# Antibody variants against a Prevotellaceae glucosamidase-like domain

The binder covers a largely helical surface, with adjoining loops, on a mannosyl-glycoprotein endo-beta-N-acetylglucosamidase-like domain-containing protein from Prevotellaceae. The helices present hydrophobic side chains mixed with basic ones, while the loops offer polar groups and exposed backbone.

Target sequence: MIPQKAINDRSFLHPEILEFPPQYVIEGEVDDNGEELTIENLYKTLEEYGVLFKKIVVAQAILETGNFSSHVCLTHHNLFGLRHPSDGSYYEFNNWKESVKAYRDDVQYKYNSGDYYLFLRRIGYAEDPRYVSKVRIIADRLPWKI

Starting antibody Fv: VH: QVQLQESGPGLVKPSETLSLTCTVSGFPLDFFNWHWVRQAPGKGLEWLGVIYILNLAYYNTPFTSRLTISVDTSKNQFSLKLSSVTAADTAVYYCARLNVTRGDHWGQGTLVTVSS VL: EIVLTQSPDFQSVTPKEKVTITCRASQSVSKLLHWYQQKPDQSPKLLIKHASTLLSGIPSRFSGSGSGTDFTLTINSLEAEDAATYYCQQIYSDPYTFGQGTKLEIK

Structure prediction before any mutation:
């Protein structure tokens, strides 16, 4: 299920900044192999796996999964909407950490230098022309600097 | 501790718009999925819709033409508007944060009566 | 839309009995099914997530099982406080529908 767009509302772009708690926990999300999928645990896993632009990548996962609620997230453990080029079906992973590894190895390896949002746009990561702006807005609300 | 509180008129005339607000305390609205569920007197639970970050919302099929769920992050509130109401829309309306590991959080519910 | 059909609609039970409530989905929902309890004049309360995972603070007499289309909520040795209406909900795909409910009363 791809989230429906409500983002044309100018109120979404207000310059309001909320101070969030240090831990952004999405309770009740996938607990695969005894590890809970949370925003904090995702960020730590990105760090462990050497993923660049961790804040932006967390924002991508939030957008792609409808805040970790989609059945593709919950049954395929696919945090990033990764699809087979041949038929467009979603990749299935044994756990959500494997989708992080797949993102690093199959998406981010194409990154060389420069603005990561421009990189995402350049590789055509998503068909939605507003994808990058949606990701940036989510990322700007997360507590980390990078 | 997350707390949810519904507010709005308890009485709405037929053909008018039902409008409710859920005030959330304890956490920012961002990064959680916020639901509306209703229950007609003596009937079961009916899922109405959900909203999350970026005002992205999903609605139950019969309500797609009449229902709007929206977020006001400055007030930490999310709202429901249901247009063209009839007596069939009389129900207790709940706002909720669902699908969390340590349990769900529900408002206490507010009865809205559509009086012909 | 995924329709959830519960059985029975109503059951009058004696304390200490074992109670079984079923929920059948019109198509597979994997294990993405929740069970709620609602006592009179109260908000619903989540008991079991993902078919079988008991939430913290819920008595161990409650258990859930099933996958795909057929799910069961079991209450071993019913207590008087368990008199309530029970609902299943699928979270596989929107709309995240509820079953029609099963009302348990104490004799």

All structures and outcomes here are computed, so statements about binding describe predicted interface quality, untested by experiment. Numbering runs sequentially along each chain. Each candidate is built on and compared with the reference, the best design so far.

## 1. Heavy-chain 28, 53 and 58

Heavy-chain Pro28→Ile, Ile53→Trp and Tyr58→Asn are predicted to be strongly deleterious together. In the reference, Pro28 rests on target Pro21, Ile53 lies against target Ile138 and Arg141, and Tyr58 has no stable contact. The candidate cannot be placed reliably. Tryptophan may be too bulky beside that helix, but its effect is not isolated. The starting design remains the reference.

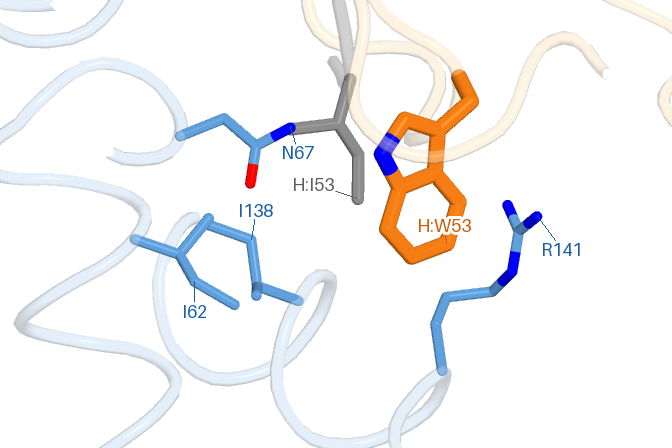
Heavy-chain Ile53→Trp near target Ile138 and Arg141, with the old side chain gray, the new one orange and target residues blue. Only one of the repeated predictions is pictured each time, with dashes for its possible hydrogen bonds; some don't hold up in repeat predictions, and the text doesn't count them.

## 2. Heavy-chain 52 and 58, light-chain 92

With heavy-chain Tyr52→Leu and Tyr58→His plus light-chain Tyr92→Phe, the candidate is predicted to bind more weakly and is set aside. Tyr52 originally covers target Gly66 and Asn67, while Tyr92 meets target His71 through packing and a backbone hydrogen bond. The new pose is uncertain; one possibility is that branched leucine fits the glycine loop less well than a flat ring.

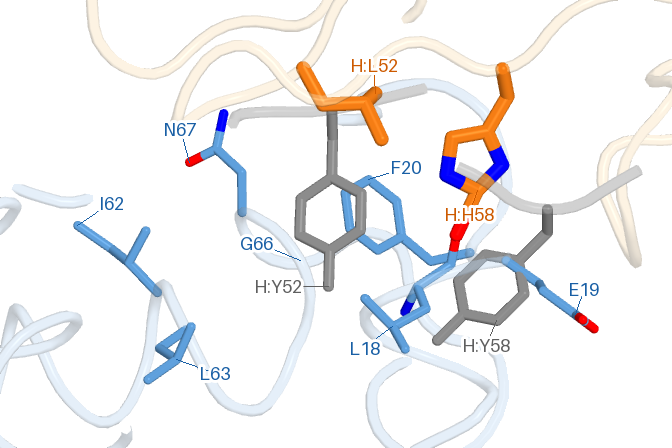
Heavy-chain Tyr52→Leu and Tyr58→His, with target Phe20, Leu63, Gly66 and Asn67.

## 3. Heavy-chain 31, 54 and 58

For heavy-chain Phe31→Val, Leu54→Glu and Tyr58→Phe, the predicted effect is strongly negative. Phe31 normally sits among target Phe20, Tyr24, Ile39, Ile62, Arg141 and Leu142, and Leu54 leans on target Lys134, Ile137 and Ile138. No dependable pose emerges. Valine plausibly underfills the pocket, and glutamate would put charge against the isoleucines. None of the swaps is kept.

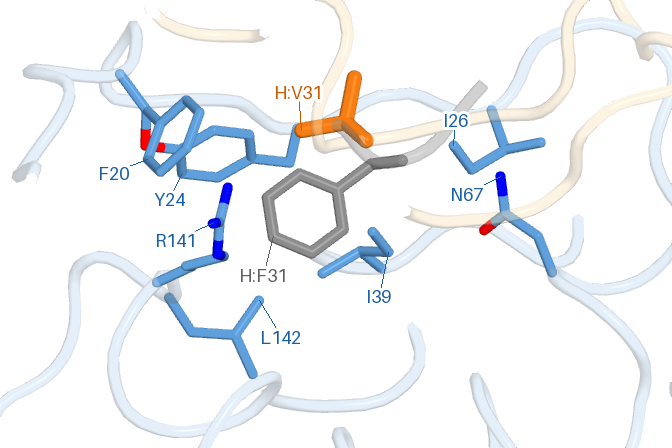
Heavy-chain Phe31→Val laid onto the reference pose, among target Phe20, Tyr24, Ile39 and Leu142.

## 4. Heavy-chain 52, 55 and 100

Heavy-chain Tyr52→Phe, Asn55→Gly and Val100→Thr are computed to be unfavorable, so the reference stands. Beforehand, Tyr52 lies on target Gly66 and Asn67, Asn55 grazes target Ser11 and Phe12, and Val100 has no consistent partner. The new contacts are unresolved. Losing the tyrosine hydroxyl or loosening CDR-H2 with glycine could contribute.

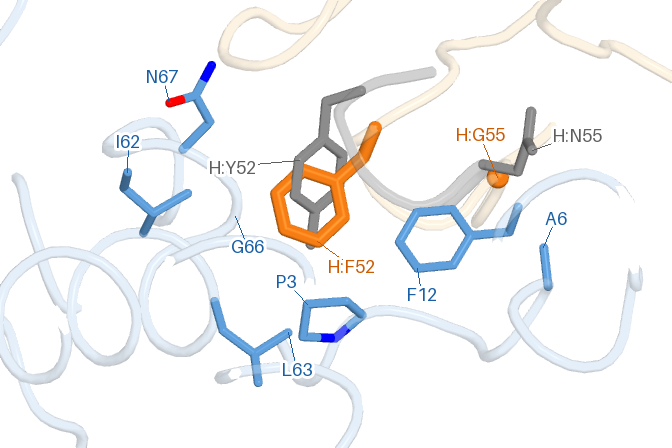
Heavy-chain Tyr52→Phe and Asn55→Gly overlaid on the reference pose, with target Phe12, Gly66 and Asn67.

## 5. Heavy-chain 101, light-chain 32

The candidate pairing heavy-chain Thr101→Leu with light-chain Leu32→Phe is predicted to bind much more weakly and is dropped. Thr101 in the reference contacts target Glu27 and hydrogen-bonds to the Gly28 backbone, while Leu32 nestles against target His71, Leu74 and Thr75. Leucine lacks threonine's hydroxyl and phenylalanine may crowd the helix, though no reliable pose confirms either explanation.

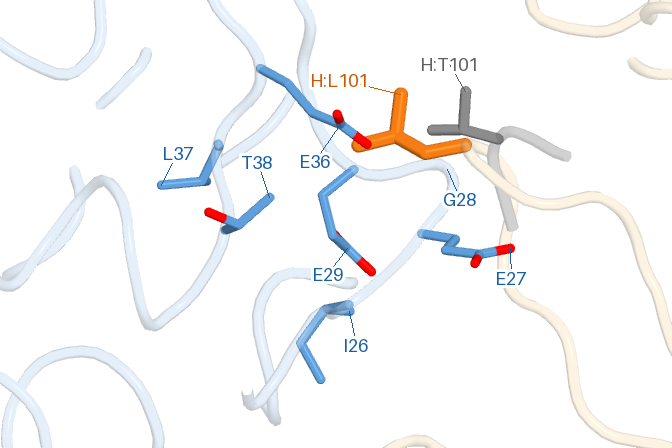
Heavy-chain Thr101→Leu placed on the reference pose, beside target Glu27, Gly28 and Glu36.

## 6. Heavy-chain 57, light-chain 96

Combining heavy-chain Ala57→Asn and light-chain Tyr96→His is predicted to be strongly deleterious. Ala57 makes no lasting contact, and Tyr96 only brushes target Ser69. These sparse contacts do not explain the result, and the candidate's placement is unclear. The reference is unchanged.

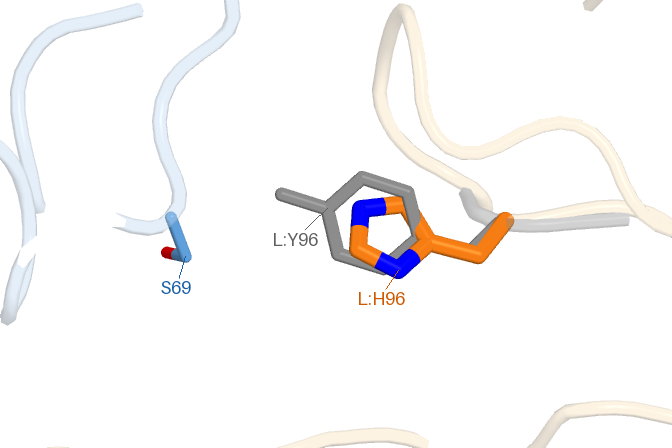
Light-chain Tyr96→His superimposed on the reference pose, near target Ser69.

## 7. Heavy-chain 33, light-chain 49 and 94

Heavy-chain Asn33→Asp with light-chain Lys49→Arg and Asp94→Ser is computed to be highly unfavorable and is not retained. Only Asn33 steadily engages the target beforehand, hydrogen-bonding to its Asn67, Ser69 and Gly66 backbone. Aspartate lacks the amide's hydrogen-bond donor and could disrupt this network. That remains an inference, since the candidate has no trustworthy pose.

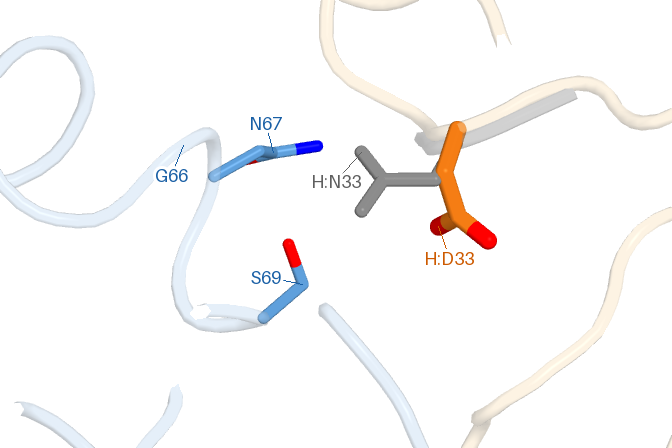
Heavy-chain Asn33→Asp laid onto the reference pose, with target Gly66, Asn67 and Ser69.

## 8. Heavy-chain 53 and 56, light-chain 94

With heavy-chain Ile53→Val and Leu56→Met plus light-chain Asp94→Tyr, the candidate is predicted to bind much more tightly. Val53 keeps target Ile138 and exchanges Arg141 for Gly66. Met56 skims target Leu63 as leucine does, and Tyr94 gains a faint contact with target Ser69.

The binder shifts, and heavy-chain Phe31 loses its backbone hydrogen bond to target Asn67. The gain may reflect better overall seating, but no single swap can take credit. All three enter the new reference.

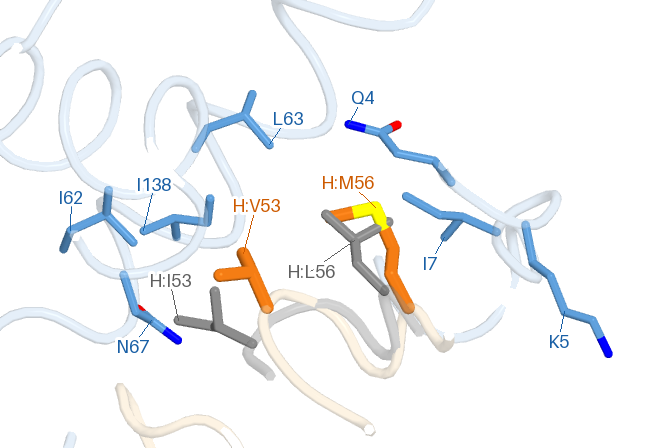
Heavy-chain Ile53→Val and Leu56→Met, with target Ile62, Leu63, Asn67 and Ile138.

## 9. Heavy-chain 53 and 58

Heavy-chain Val53→Ile and Tyr58→Thr are predicted to be roughly neutral. The pose moves, and isoleucine holds target Ile138 but loses Gly66. Neither residue at 58 engages the target steadily. Restoring isoleucine at little net cost suggests that valine alone does not account for candidate 8, which remains the reference.

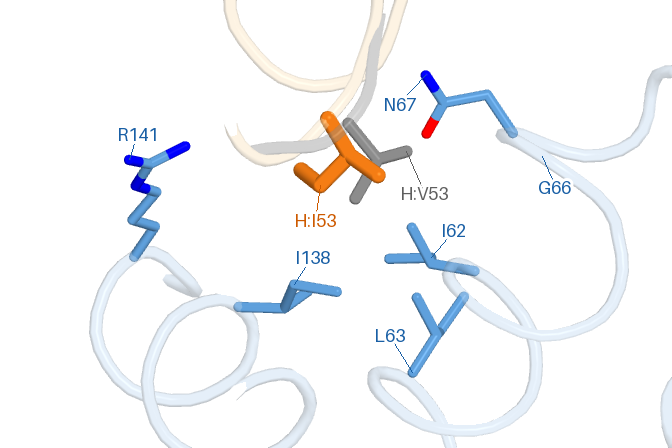
Heavy-chain Val53→Ile beside target Gly66, Ile138 and Arg141.

## 10. Heavy-chain 28 and 30

The predicted effect of heavy-chain Pro28→Lys and Asp30→Asn is strongly negative. In the current reference, Pro28 rests against target Tyr24, and Asp30 lightly touches target Tyr24 and Arg141. The candidate finds no convincing pose. Removing proline may loosen CDR-H1, and a more positive loop may suit the nearby arginine poorly. Both swaps are discarded.

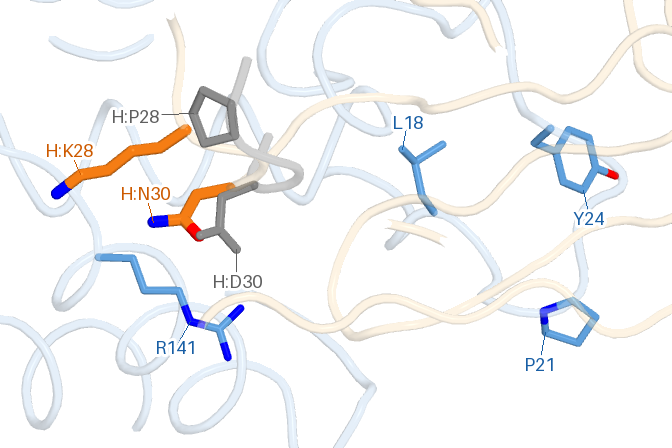
Heavy-chain Pro28→Lys and Asp30→Asn, with target Pro21, Tyr24 and Arg141.

## 11. Heavy-chain 53 and 58

Heavy-chain Val53→Ile, now paired with Tyr58→Asn, is predicted to be beneficial. Ile53 again retains target Ile138 and gives up Gly66, while Asn58 has no stable target partner. The only sequence difference from candidate 9 is asparagine instead of threonine at 58, so asparagine appears preferable here, although its contacts do not show why. This candidate becomes the reference.

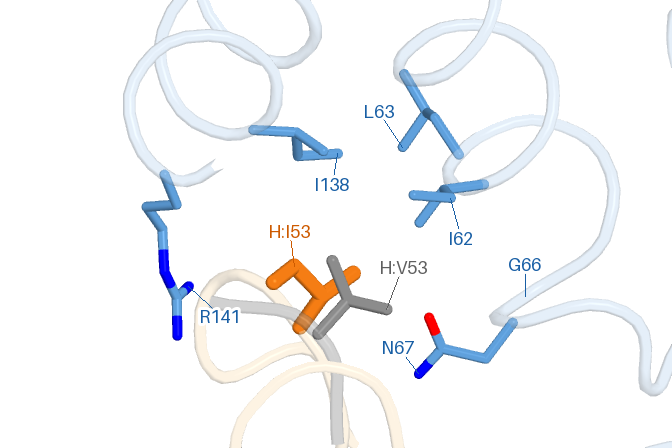
Heavy-chain Val53→Ile near target Leu63, Gly66 and Ile138.

## 12. Heavy-chain 32, 52 and 101

Together, heavy-chain Phe32→Gln, Tyr52→Phe and Thr101→Val are computed to be unfavorable. Position 32 trades packing against target Ile26 for glancing contacts with Val25, Ile26 and Asn67. Phe52 still covers target Gly66, and Val101 still meets target Glu27 and Gly28. Both lose a hydroxyl, which may matter beside polar loops, but the contacts single out no cause. The reference holds.

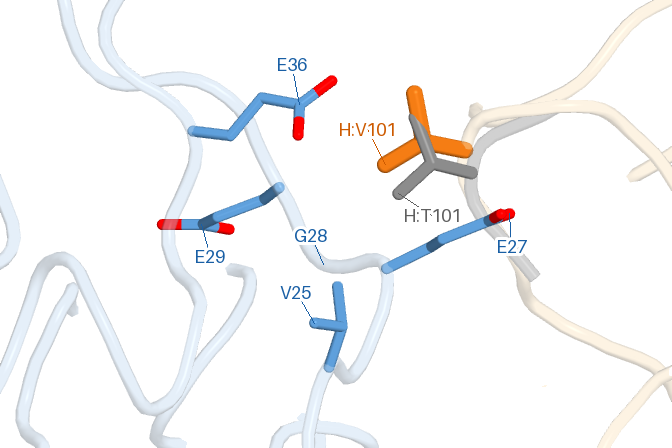
Heavy-chain Thr101→Val beside target Glu27, Gly28 and Glu29.

## 13. Heavy-chain 97 and 100, light-chain 94

Carrying heavy-chain Arg97→Phe and Val100→Ile with light-chain Tyr94→Phe, the candidate is predicted to bind much more weakly and is set aside. Position 97 has no steady contact either way. Ile100 now grazes target Val25, Ile26 and Glu27, and position 94 moves from brushing target Ser69 to brushing Pro22 and Gln23. In this shifted pose, heavy-chain Thr101 loses target Gly28. A reshaped CDR-H3 could be responsible.

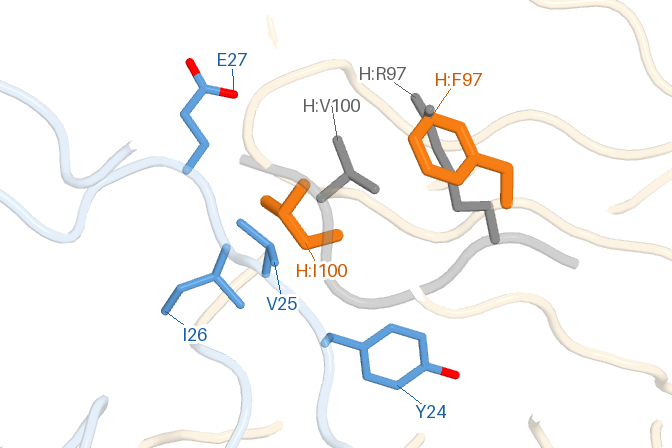
Heavy-chain Arg97→Phe and Val100→Ile, with target Tyr24, Val25, Ile26 and Glu27.

## 14. Heavy-chain 32 and 53, light-chain 93

Heavy-chain Phe32→Gln and Ile53→Val with light-chain Ser93→Asp are computed to be favorable, and all are kept. Gln32 gives up firm contact with target Ile26, only skimming it along with Gln23 and Asn67. Val53 adds target Leu63 and Gly66 to Ile138. Asp93 hydrogen-bonds to target His71, where serine has no steady contact. These additions may outweigh the lost aromatic packing, though the contributions are not separated.

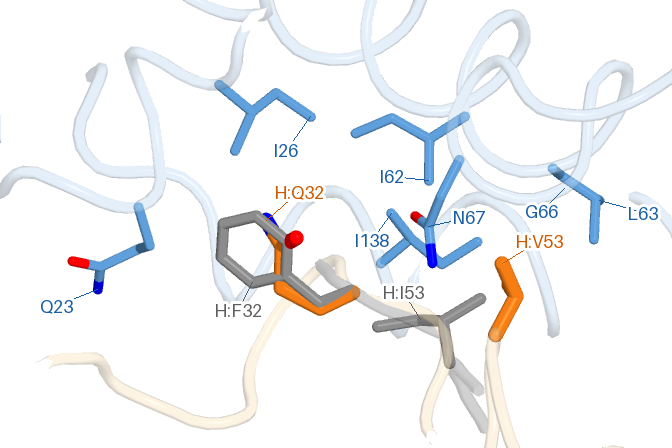
Heavy-chain Ile53→Val and Phe32→Gln, with target Gln23, Ile26, Leu63, Gly66 and Ile138.

## What the predictions favor

Candidate 14 is the best overall and is predicted to bind much more tightly than the start. It carries heavy-chain Phe32→Gln, Ile53→Val, Leu56→Met and Tyr58→Asn, plus light-chain Ser93→Asp and Asp94→Tyr.

Final sequence: VH: QVQLQESGPGLVKPSETLSLTCTVSGFPLDFQNWHWVRQAPGKGLEWLGVIYVLNMANYNTPFTSRLTISVDTSKNQFSLKLSSVTAADTAVYYCARLNVTRGDHWGQGTLVTVSS VL: EIVLTQSPDFQSVTPKEKVTITCRASQSVSKLLHWYQQKPDQSPKLLIKHASTLLSGIPSRFSGSGSGTDFTLTINSLEAEDAATYYCQQIYDYPYTFGQGTKLEIK

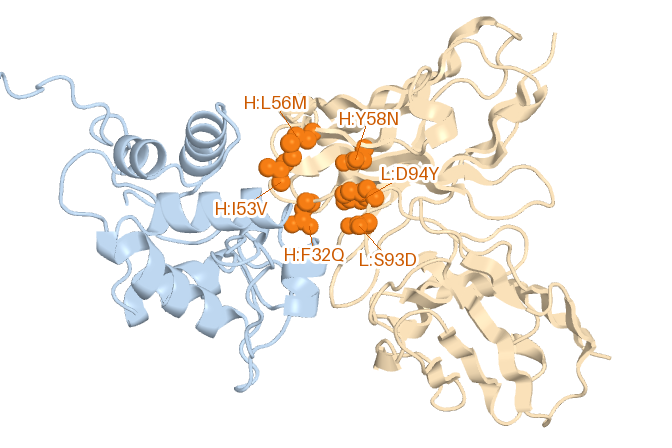
The final complex, with the target pale blue, the binder pale orange and side chains that differ from the start as orange spheres.

In this confidently modelled interface, the target's helices call for hydrophobic partners. The predictions favor an aromatic heavy-chain Phe31 in the pocket around target Tyr24, Ile39 and Ile62, with compact valine or isoleucine at heavy-chain 53 and leucine at 54 against target Ile138. Light-chain Leu32 and Tyr92 surround target His71, with light-chain Asp93 as a hydrogen-bond partner.

Along the target's loops, they favor polar heavy-chain residues: the Asn33 amide at target Gly66, Asn67 and Ser69, Tyr52 over target Gly66, and Thr101 at target Glu27 and Gly28.

Because the swaps come in groups, the cautions are tentative. In the heavy chain, the predictions argue against shrinking Phe31, placing a large ring at 53, putting acids at 33 or 54, removing the hydroxyls at 52 and 101, or replacing Pro28. They also suggest preserving heavy-chain Arg97 and light-chain Tyr96, even though these make little or no contact with the target.